The surface covered by the starting nanobody was a largely hydrophobic patch of helix and loop, edged by acidic side chains, on an AlpA family transcriptional regulator from Sutterella. Every structure and change in binding described here was predicted by computer, and none was measured.

Target sequence: MTKKKPTENEVNGLDQGRPAQHSEKAGFPFFYLRLRMVCEITGLSKTTVYEYSRNDPDFPKPVKLGATCTAWRSDELAAWMDSRPRALMEGMA

Starting nanobody: QVQLQESGGGLVQPGGSLRLSCAASGRISSINLNSWFRQAPGKEREFVATATWSGGTTFYADSVQGRFTVSRDNAKNTVYLQMNSLKPEDTAVYYCAIMLRLSSGRSGLYWGQGTQVTVSS

Folding the sequences together gives this model.
Amino acid sequence: MTKKKPTENEVNGLDQGRPAQHSEKAGFPFFYLRLRMVCEITGLSKTTVYEYSRNDPDFPKPVKLGATCTAWRSDELAAWMDSRPRALMEGMA
Amino acid sequence: QVQLQESGGGLVQPGGSLRLSCAASGRISSINLNSWFRQAPGKEREFVATATWSGGTTFYADSVQGRFTVSRDNAKNTVYLQMNSLKPEDTAVYYCAIMLRLSSGRSGLYWGQGTQVTVSS
């Protein structure tokens, strides 16, 4: 097979839990999001996503899916977005 | 709470078309991202397509590129997967995933129950 740059398909293939139809009801499955998608979902720049990944204890830590493939878990990103302080109250969770 | 209702699946002949719908219920303020996955019997779930709503970026699995198209209707909080030129290997249960924000300000990732697509002559 020809070498291909990582795609959403390749990233999401690593999120292999069988859906539980499957939901044992427990939680939602997750999948991996690459940098471009993270930027578009959050509105953050690439630089800011990396800075938060490195320096913000609340921001999801990226996962290495291969030597050149870094991704963020969809469920952790959603949780981070859910926990952001409102613009009306600085620092409140 | 939020529920995703998937519909539009069914039995179709090779070369045919189907449009899947995934409607989000609840007091939704915005949708950030929608993704479609599928799982054939005995196989791992695989990515099909994803779209952001703010950037308009779409990605498709190589196996469906050029045949499948994502779209949306913001007024109905509904996302669509148009599937054209269907092949037997597209047979699977299709799942919708949506990352969204509620009017309360809460955000979350939600999954539909799955809808069966069968492509058979």
């Amino acid at each position: 097979m020809t070498k291909k740059k990582p795609t959403e398909n390749e990233v999401n293939g690593l999120d292999q839990g069988r859906p539980a139809q499957h939901s044992e009801k427990a939680g939602f499955p997750f999948f991996y999001l690459r940098l471009r998608m993270v930027c578009e979902i959050t509105g953050l720049s690439k630089t800011t996503v990396y800075e938060y990944s490195r320096n913000d204890p609340d921001f999801p830590k990226p996962v290495k899916l291969g030597a050149t493939c870094t991704a963020w878990r969809s469920d952790e990103l959603a949780a981070w977005m859910d926990s952001r302080p409102r613009a009306l109250m600085e620092g409140m969770a | 709470q939020v529920q995703l209702q998937e519909s539009g699946g069914g039995l179709v002949q090779p070369g045919g078309s189907l449009r899947l719908s995934c409607a989000a219920s609840g007091r939704i303020s915005s949708i950030n991202l929608n993704s479609w996955f599928r799982q054939a019997p005995g196989k791992e779930r695989e990515f099909v397509a994803t779209a952001t709503w703010s950037g308009g970026t779409t990605f498709y699995a190589d196996s469906v590129q050029g045949r499948f198209t994502v779209s949306r209707d913001n007024a109905k909080n509904t996302v669509y997967l148009q599937m054209n030129s269907l092949k037997p290997e597209d047979t699977a249960v299709y799942y919708c995933a949506i990352m969204l924000r509620l009017s309360s300000g809460r955000s979350g990732l939600y999954w539909g129950q799955g809808t069966q697509v069968t492509v058979s002559s």

Numbering runs sequentially along each chain, not by an antibody scheme. At the start, binder L33, S35, F37, L109 and W111 gathered around target F31. CDR2 hydrogen-bonded to target E40, while CDR3 lay along target S74, A78, M81 and D82, with binder R106 forming a salt bridge to D82. Each round edited the best design so far, called the reference.

Round 1 tried S107N in CDR3, where the serine rested against target M81 and D82 and hydrogen-bonded to D82 through its backbone. Predicted affinity decreased. The variant could not be placed reliably on the target, so the cause was uncertain, though asparagine may have favored a different loop shape.

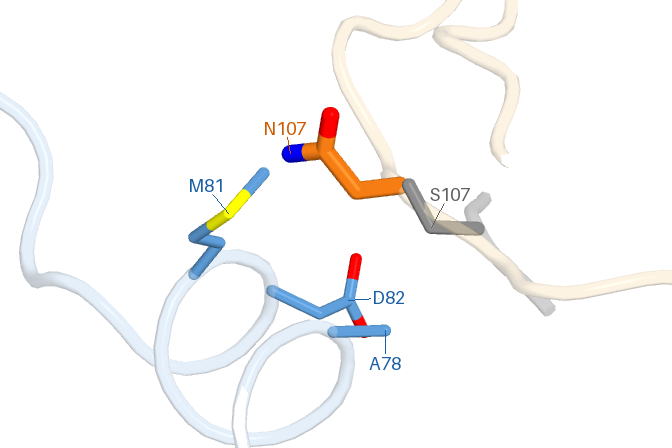
S107N, with the old side chain gray, the new one orange, and target A78, M81 and D82 blue. Each close-up shows one of several predicted models, with close polar atoms joined by dashes; a bond that most other predictions lack is treated as absent in the text.

Round 2 made T52K, replacing a CDR2 threonine that touched target M37 and hydrogen-bonded to E40. The variant was predicted to bind far more weakly, and no dependable pose emerged. Although lysine complements glutamate in charge, it was probably too long for this site.

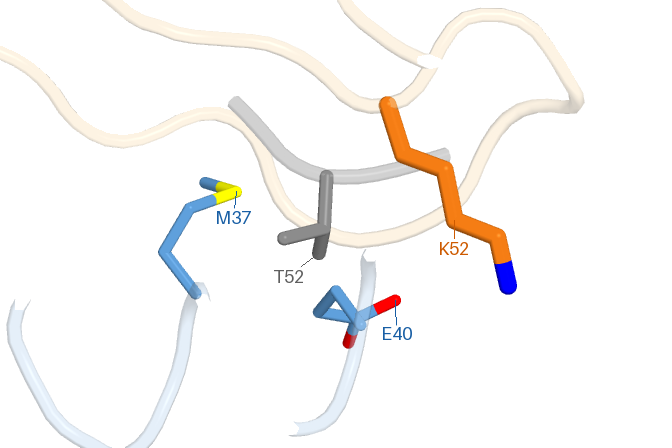
T52K beside target M37 and E40.

In round 3, G108L added a side chain to a CDR3 glycine that only grazed target A78. Predicted affinity fell sharply, and the binding geometry was unresolved. Leucine may have crowded the helix or prevented a turn that glycine allowed.

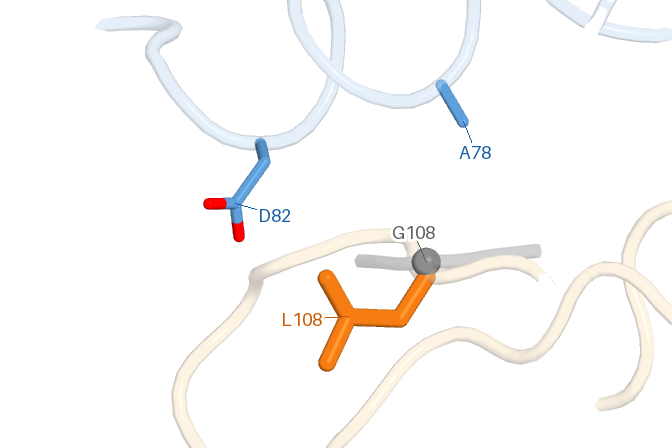
G108L laid onto the reference pose, near target A78 and D82.

Round 4 put a polar residue at the same spot beside target A78, with G108Q. Binding was predicted to be much weaker, again without a trustworthy pose. Similar losses from polar and hydrophobic replacements suggested a need for glycine's small size or flexibility.

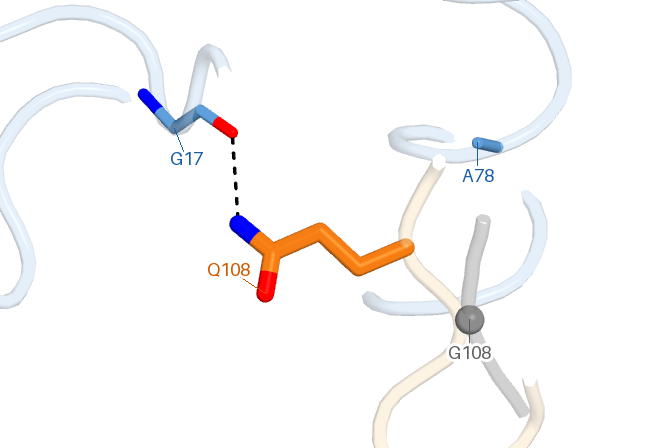
G108Q with target G17 and A78.

Round 5 tested M99Y in CDR3, where methionine lay against target S74 and A78. A large decrease in predicted affinity followed. The new contacts could not be established, but a rigid aromatic ring may have fitted poorly where a flexible chain had been.

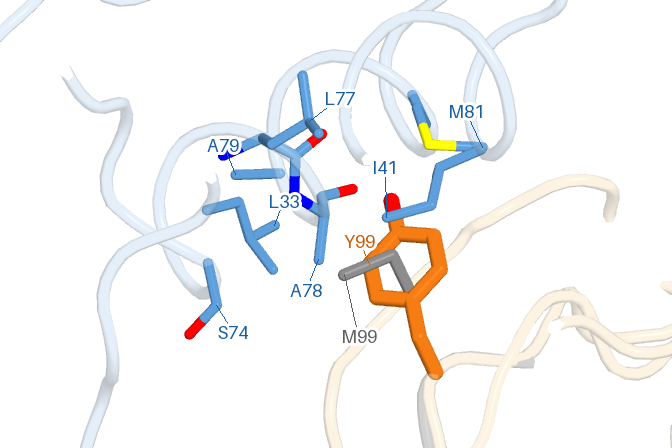
M99Y laid onto the reference pose, among target residues including I41, S74, A78 and M81.

Round 6 returned to the threonine contacting target M37 and E40, with T52Q. This design was predicted to bind much more weakly and had no convincing placement. Glutamine can hydrogen-bond, but like lysine it probably reached too far to replace threonine's hydroxyl.

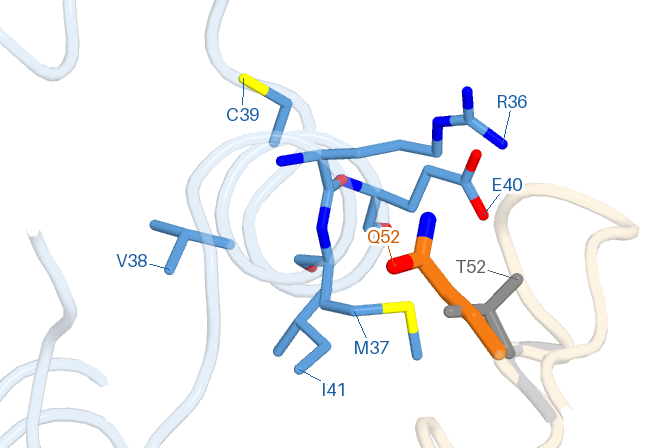
T52Q laid onto the reference pose, beside target R36 through I41.

In round 7, N32S shortened a CDR1 residue that lightly brushed target I41 and M81. Predicted affinity dropped. The resulting pose was uncertain, and those faint contacts did not explain the loss.

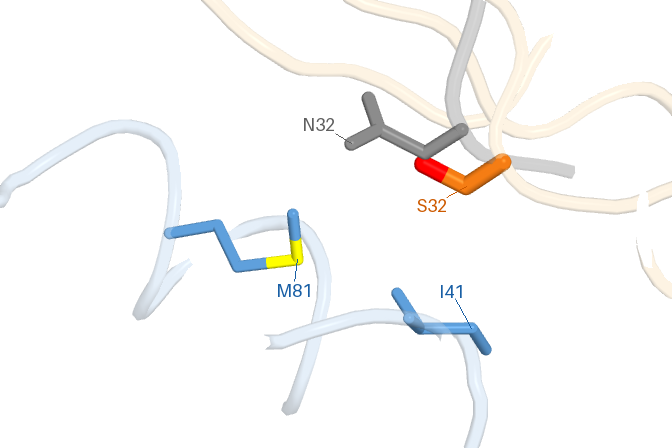
N32S near target I41 and M81.

Round 8 made L109I in CDR3, changing a leucine that sat against target F31 and S74. The prediction was for far weaker binding, with no reliable arrangement of the complex. Since the two residues are the same size, branching nearer the backbone may have spoiled the fit.

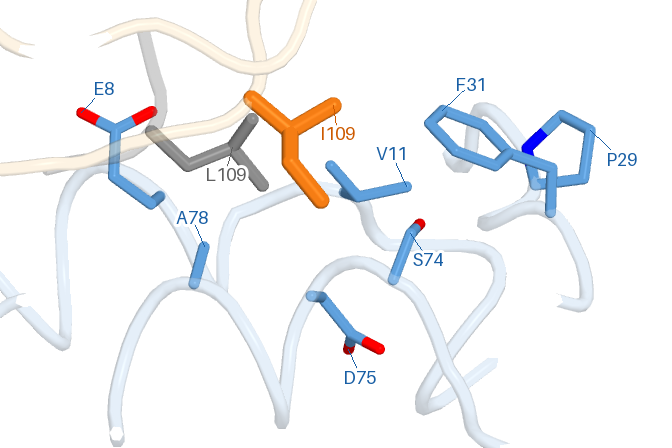
L109I with target residues including F31, S74 and D75.

Round 9 used T57S to remove a methyl group from a CDR2 threonine that touched and hydrogen-bonded to target E40. The variant was predicted to bind more weakly. Its contacts remained unclear, but the methyl may have supplied packing or helped orient the hydroxyl.

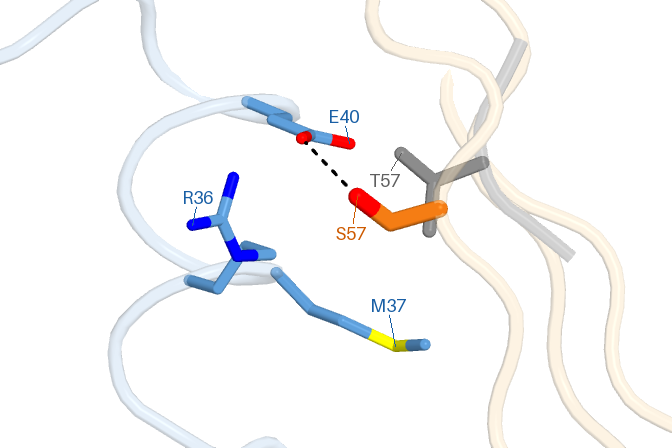
T57S beside target R36, M37 and E40.

Round 10, still working from the starting design, applied M99I to the methionine against target S74 and A78. Predicted affinity increased, and this became the reference. The binder shifted, with I99 now meeting target I41 and M81. A compact aliphatic side chain apparently suited these hydrophobic neighbors better than methionine or the bulkier tyrosine.

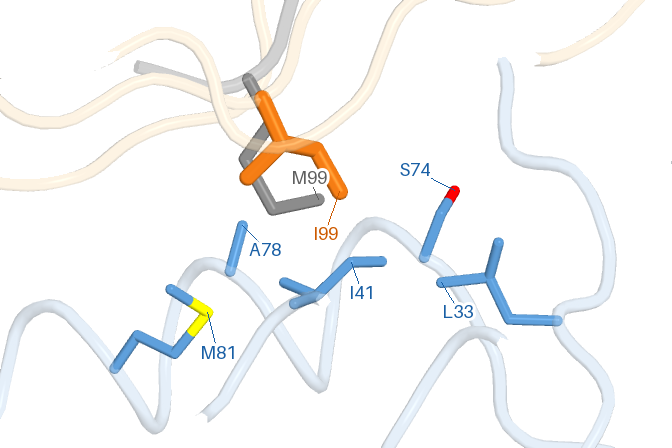
M99I among target L33, I41, S74, A78 and M81.

Round 11 tried L33F in CDR1, where leucine contacted target F31 and I41. Binding was predicted to weaken. In a shifted pose, the ring kept those partners and added target P19, L33 and M37, but binder T50 lost its contact with M37. The extra bulk may have disturbed neighboring packing.

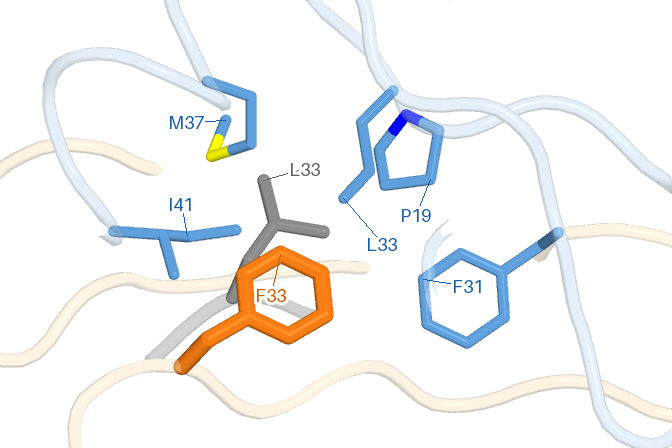
Binder L33F with target P19, F31, L33, M37 and I41.

Round 12 combined S29A and L109F. Binder S29 in CDR1 had no consistent target contact, while L109 by then touched target F31, S74 and D75. The pair was predicted to bind more tightly, and both edits were carried forward. As the pose adjusted, A29 still had no steady partner, whereas F109 kept the leucine's contacts and reached target F30. Added aromatic packing was a plausible cause, though this round could not separate the edits.

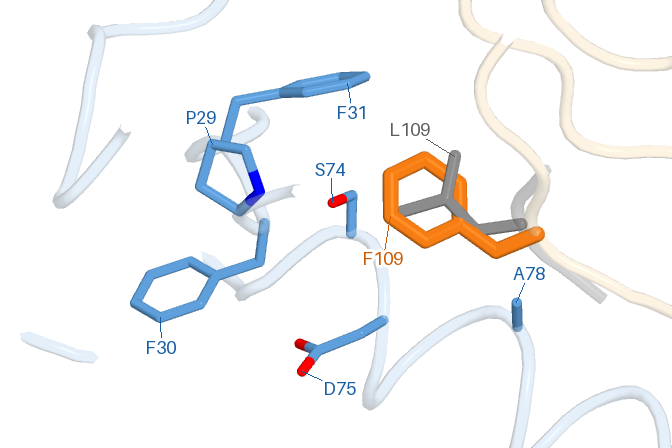
L109F near target F30, F31, S74 and D75, with the old binder laid onto the new pose.

Round 13 paired T57L and F59R in CDR2. The threonine had hydrogen-bonded to target E40, and the phenylalanine had leaned on target P6 and V11. Predicted affinity decreased steeply. In the altered pose, L57 touched target R36, M37 and E40 without the hydrogen bond, and R59 lay against M37. Losing the hydroxyl or bringing positive charge near target R36 could have hurt, but neither edit was tested alone.

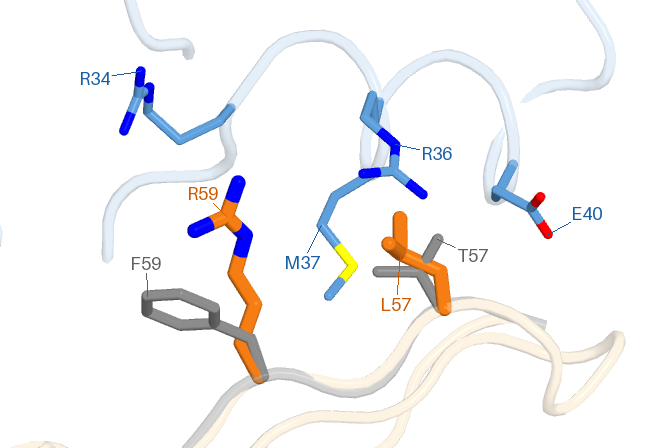
T57L and F59R near target R34, R36, M37 and E40, with the old binder laid onto the new pose.

In round 14, S107Y replaced the serine against target M81 and D82. Predicted affinity was essentially unchanged, so the reference stood. Tyrosine retained both contacts and the backbone hydrogen bond to D82, although the binder moved and its I99 lost touch with target M81. A bond made through the backbone may explain this tolerance, which had not extended to asparagine.

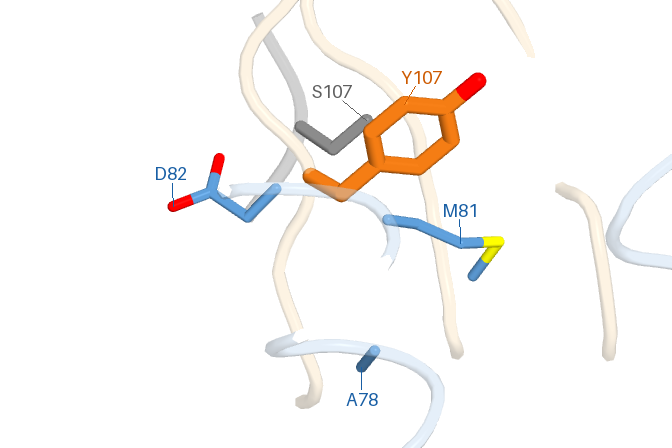
S107Y beside target A78, M81 and D82.

Round 15 repeated L33F on the updated reference, whose leucine still touched target F31 and I41. This time binding was predicted to be far weaker. The ring added target L33 and M37, but the pose changed and binder S35 came away from target F31. In both backgrounds, phenylalanine seemed to gain contacts at a neighbor's expense.

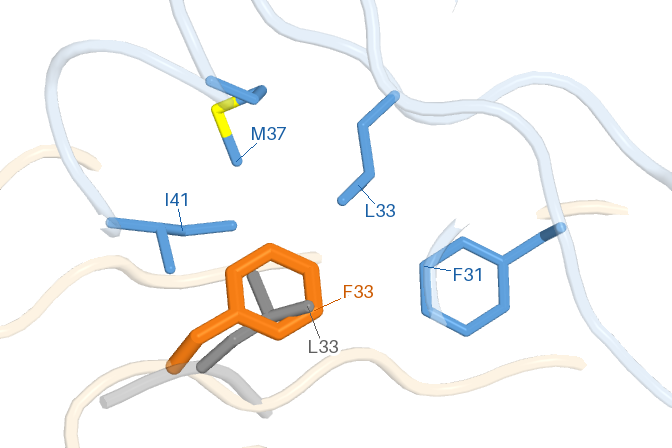
Binder L33F with target F31, L33, M37 and I41.

Round 16 made F109L, removing the ring that lay against target F30, F31, S74 and D75 while keeping binder A29. Predicted affinity declined. The binder shifted, and leucine held all those partners except F30. This isolated a benefit from F109, probably its reach to F30, and the phenylalanine stayed.

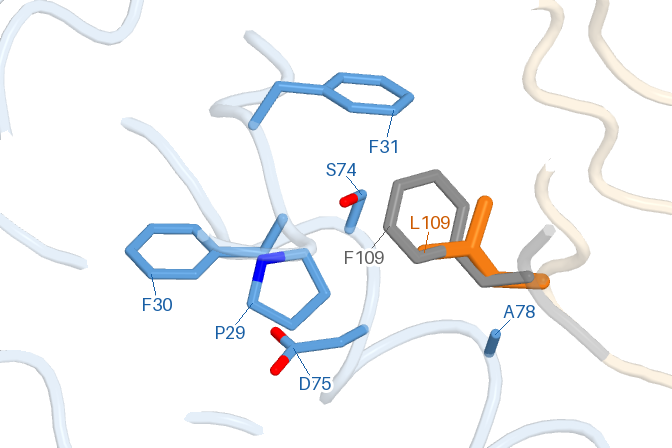
F109L with target residues including F30, F31, S74 and D75.

Round 17 introduced F59L at the CDR2 position resting on target P6 and V11. The design was predicted to bind more tightly and became the reference. In the new pose, L59 met target loop residues G17 and R18. A smaller, still hydrophobic side chain may have let that loop settle against the nanobody.

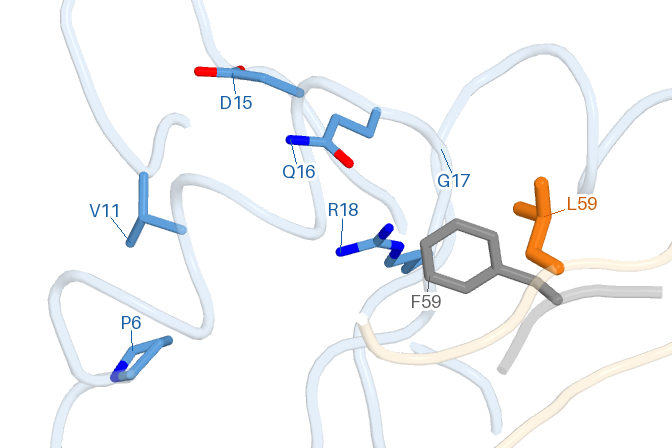
F59L with target residues including P6, V11, G17 and R18.

The best design overall came from round 17 and carried S29A, F59L, M99I and L109F. It was predicted to bind far more tightly than the start, with moderate confidence in the modelled interface.

Final nanobody: QVQLQESGGGLVQPGGSLRLSCAASGRIASINLNSWFRQAPGKEREFVATATWSGGTTLYADSVQGRFTVSRDNAKNTVYLQMNSLKPEDTAVYYCAIILRLSSGRSGFYWGQGTQVTVSS

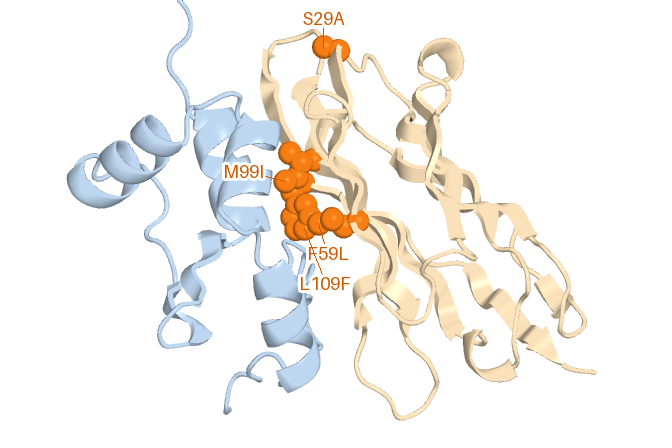
The final complex, with the target pale blue, the binder pale orange, and the side chains changed by S29A, F59L, M99I and L109F as orange spheres.

The predictions favored a closely fitted hydrophobic surface around target F31, built from binder L33, F37, F109 and W111, with S35 and A97 alongside. Position 109 did best with an aromatic ring reaching target F30, position 99 with isoleucine against target I41, A78 and M81, and position 59 with leucine beside target G17 and R18. In the final model, R18 also made a salt bridge with binder D62 and a hydrogen bond with the backbone of binder Y60, though neither position was edited.

At the acidic edges, the favored designs kept short hydroxyl side chains at binder T52, S54 and T57 for target E40, and used binder R106 and the backbone of position 107 for target D82. The predictions argued against long side chains at binder position 52, aromatic rings at 33 or 99, replacing G108, isoleucine at 109, asparagine at 107, serine at 32 or 57, and T57L combined with F59R.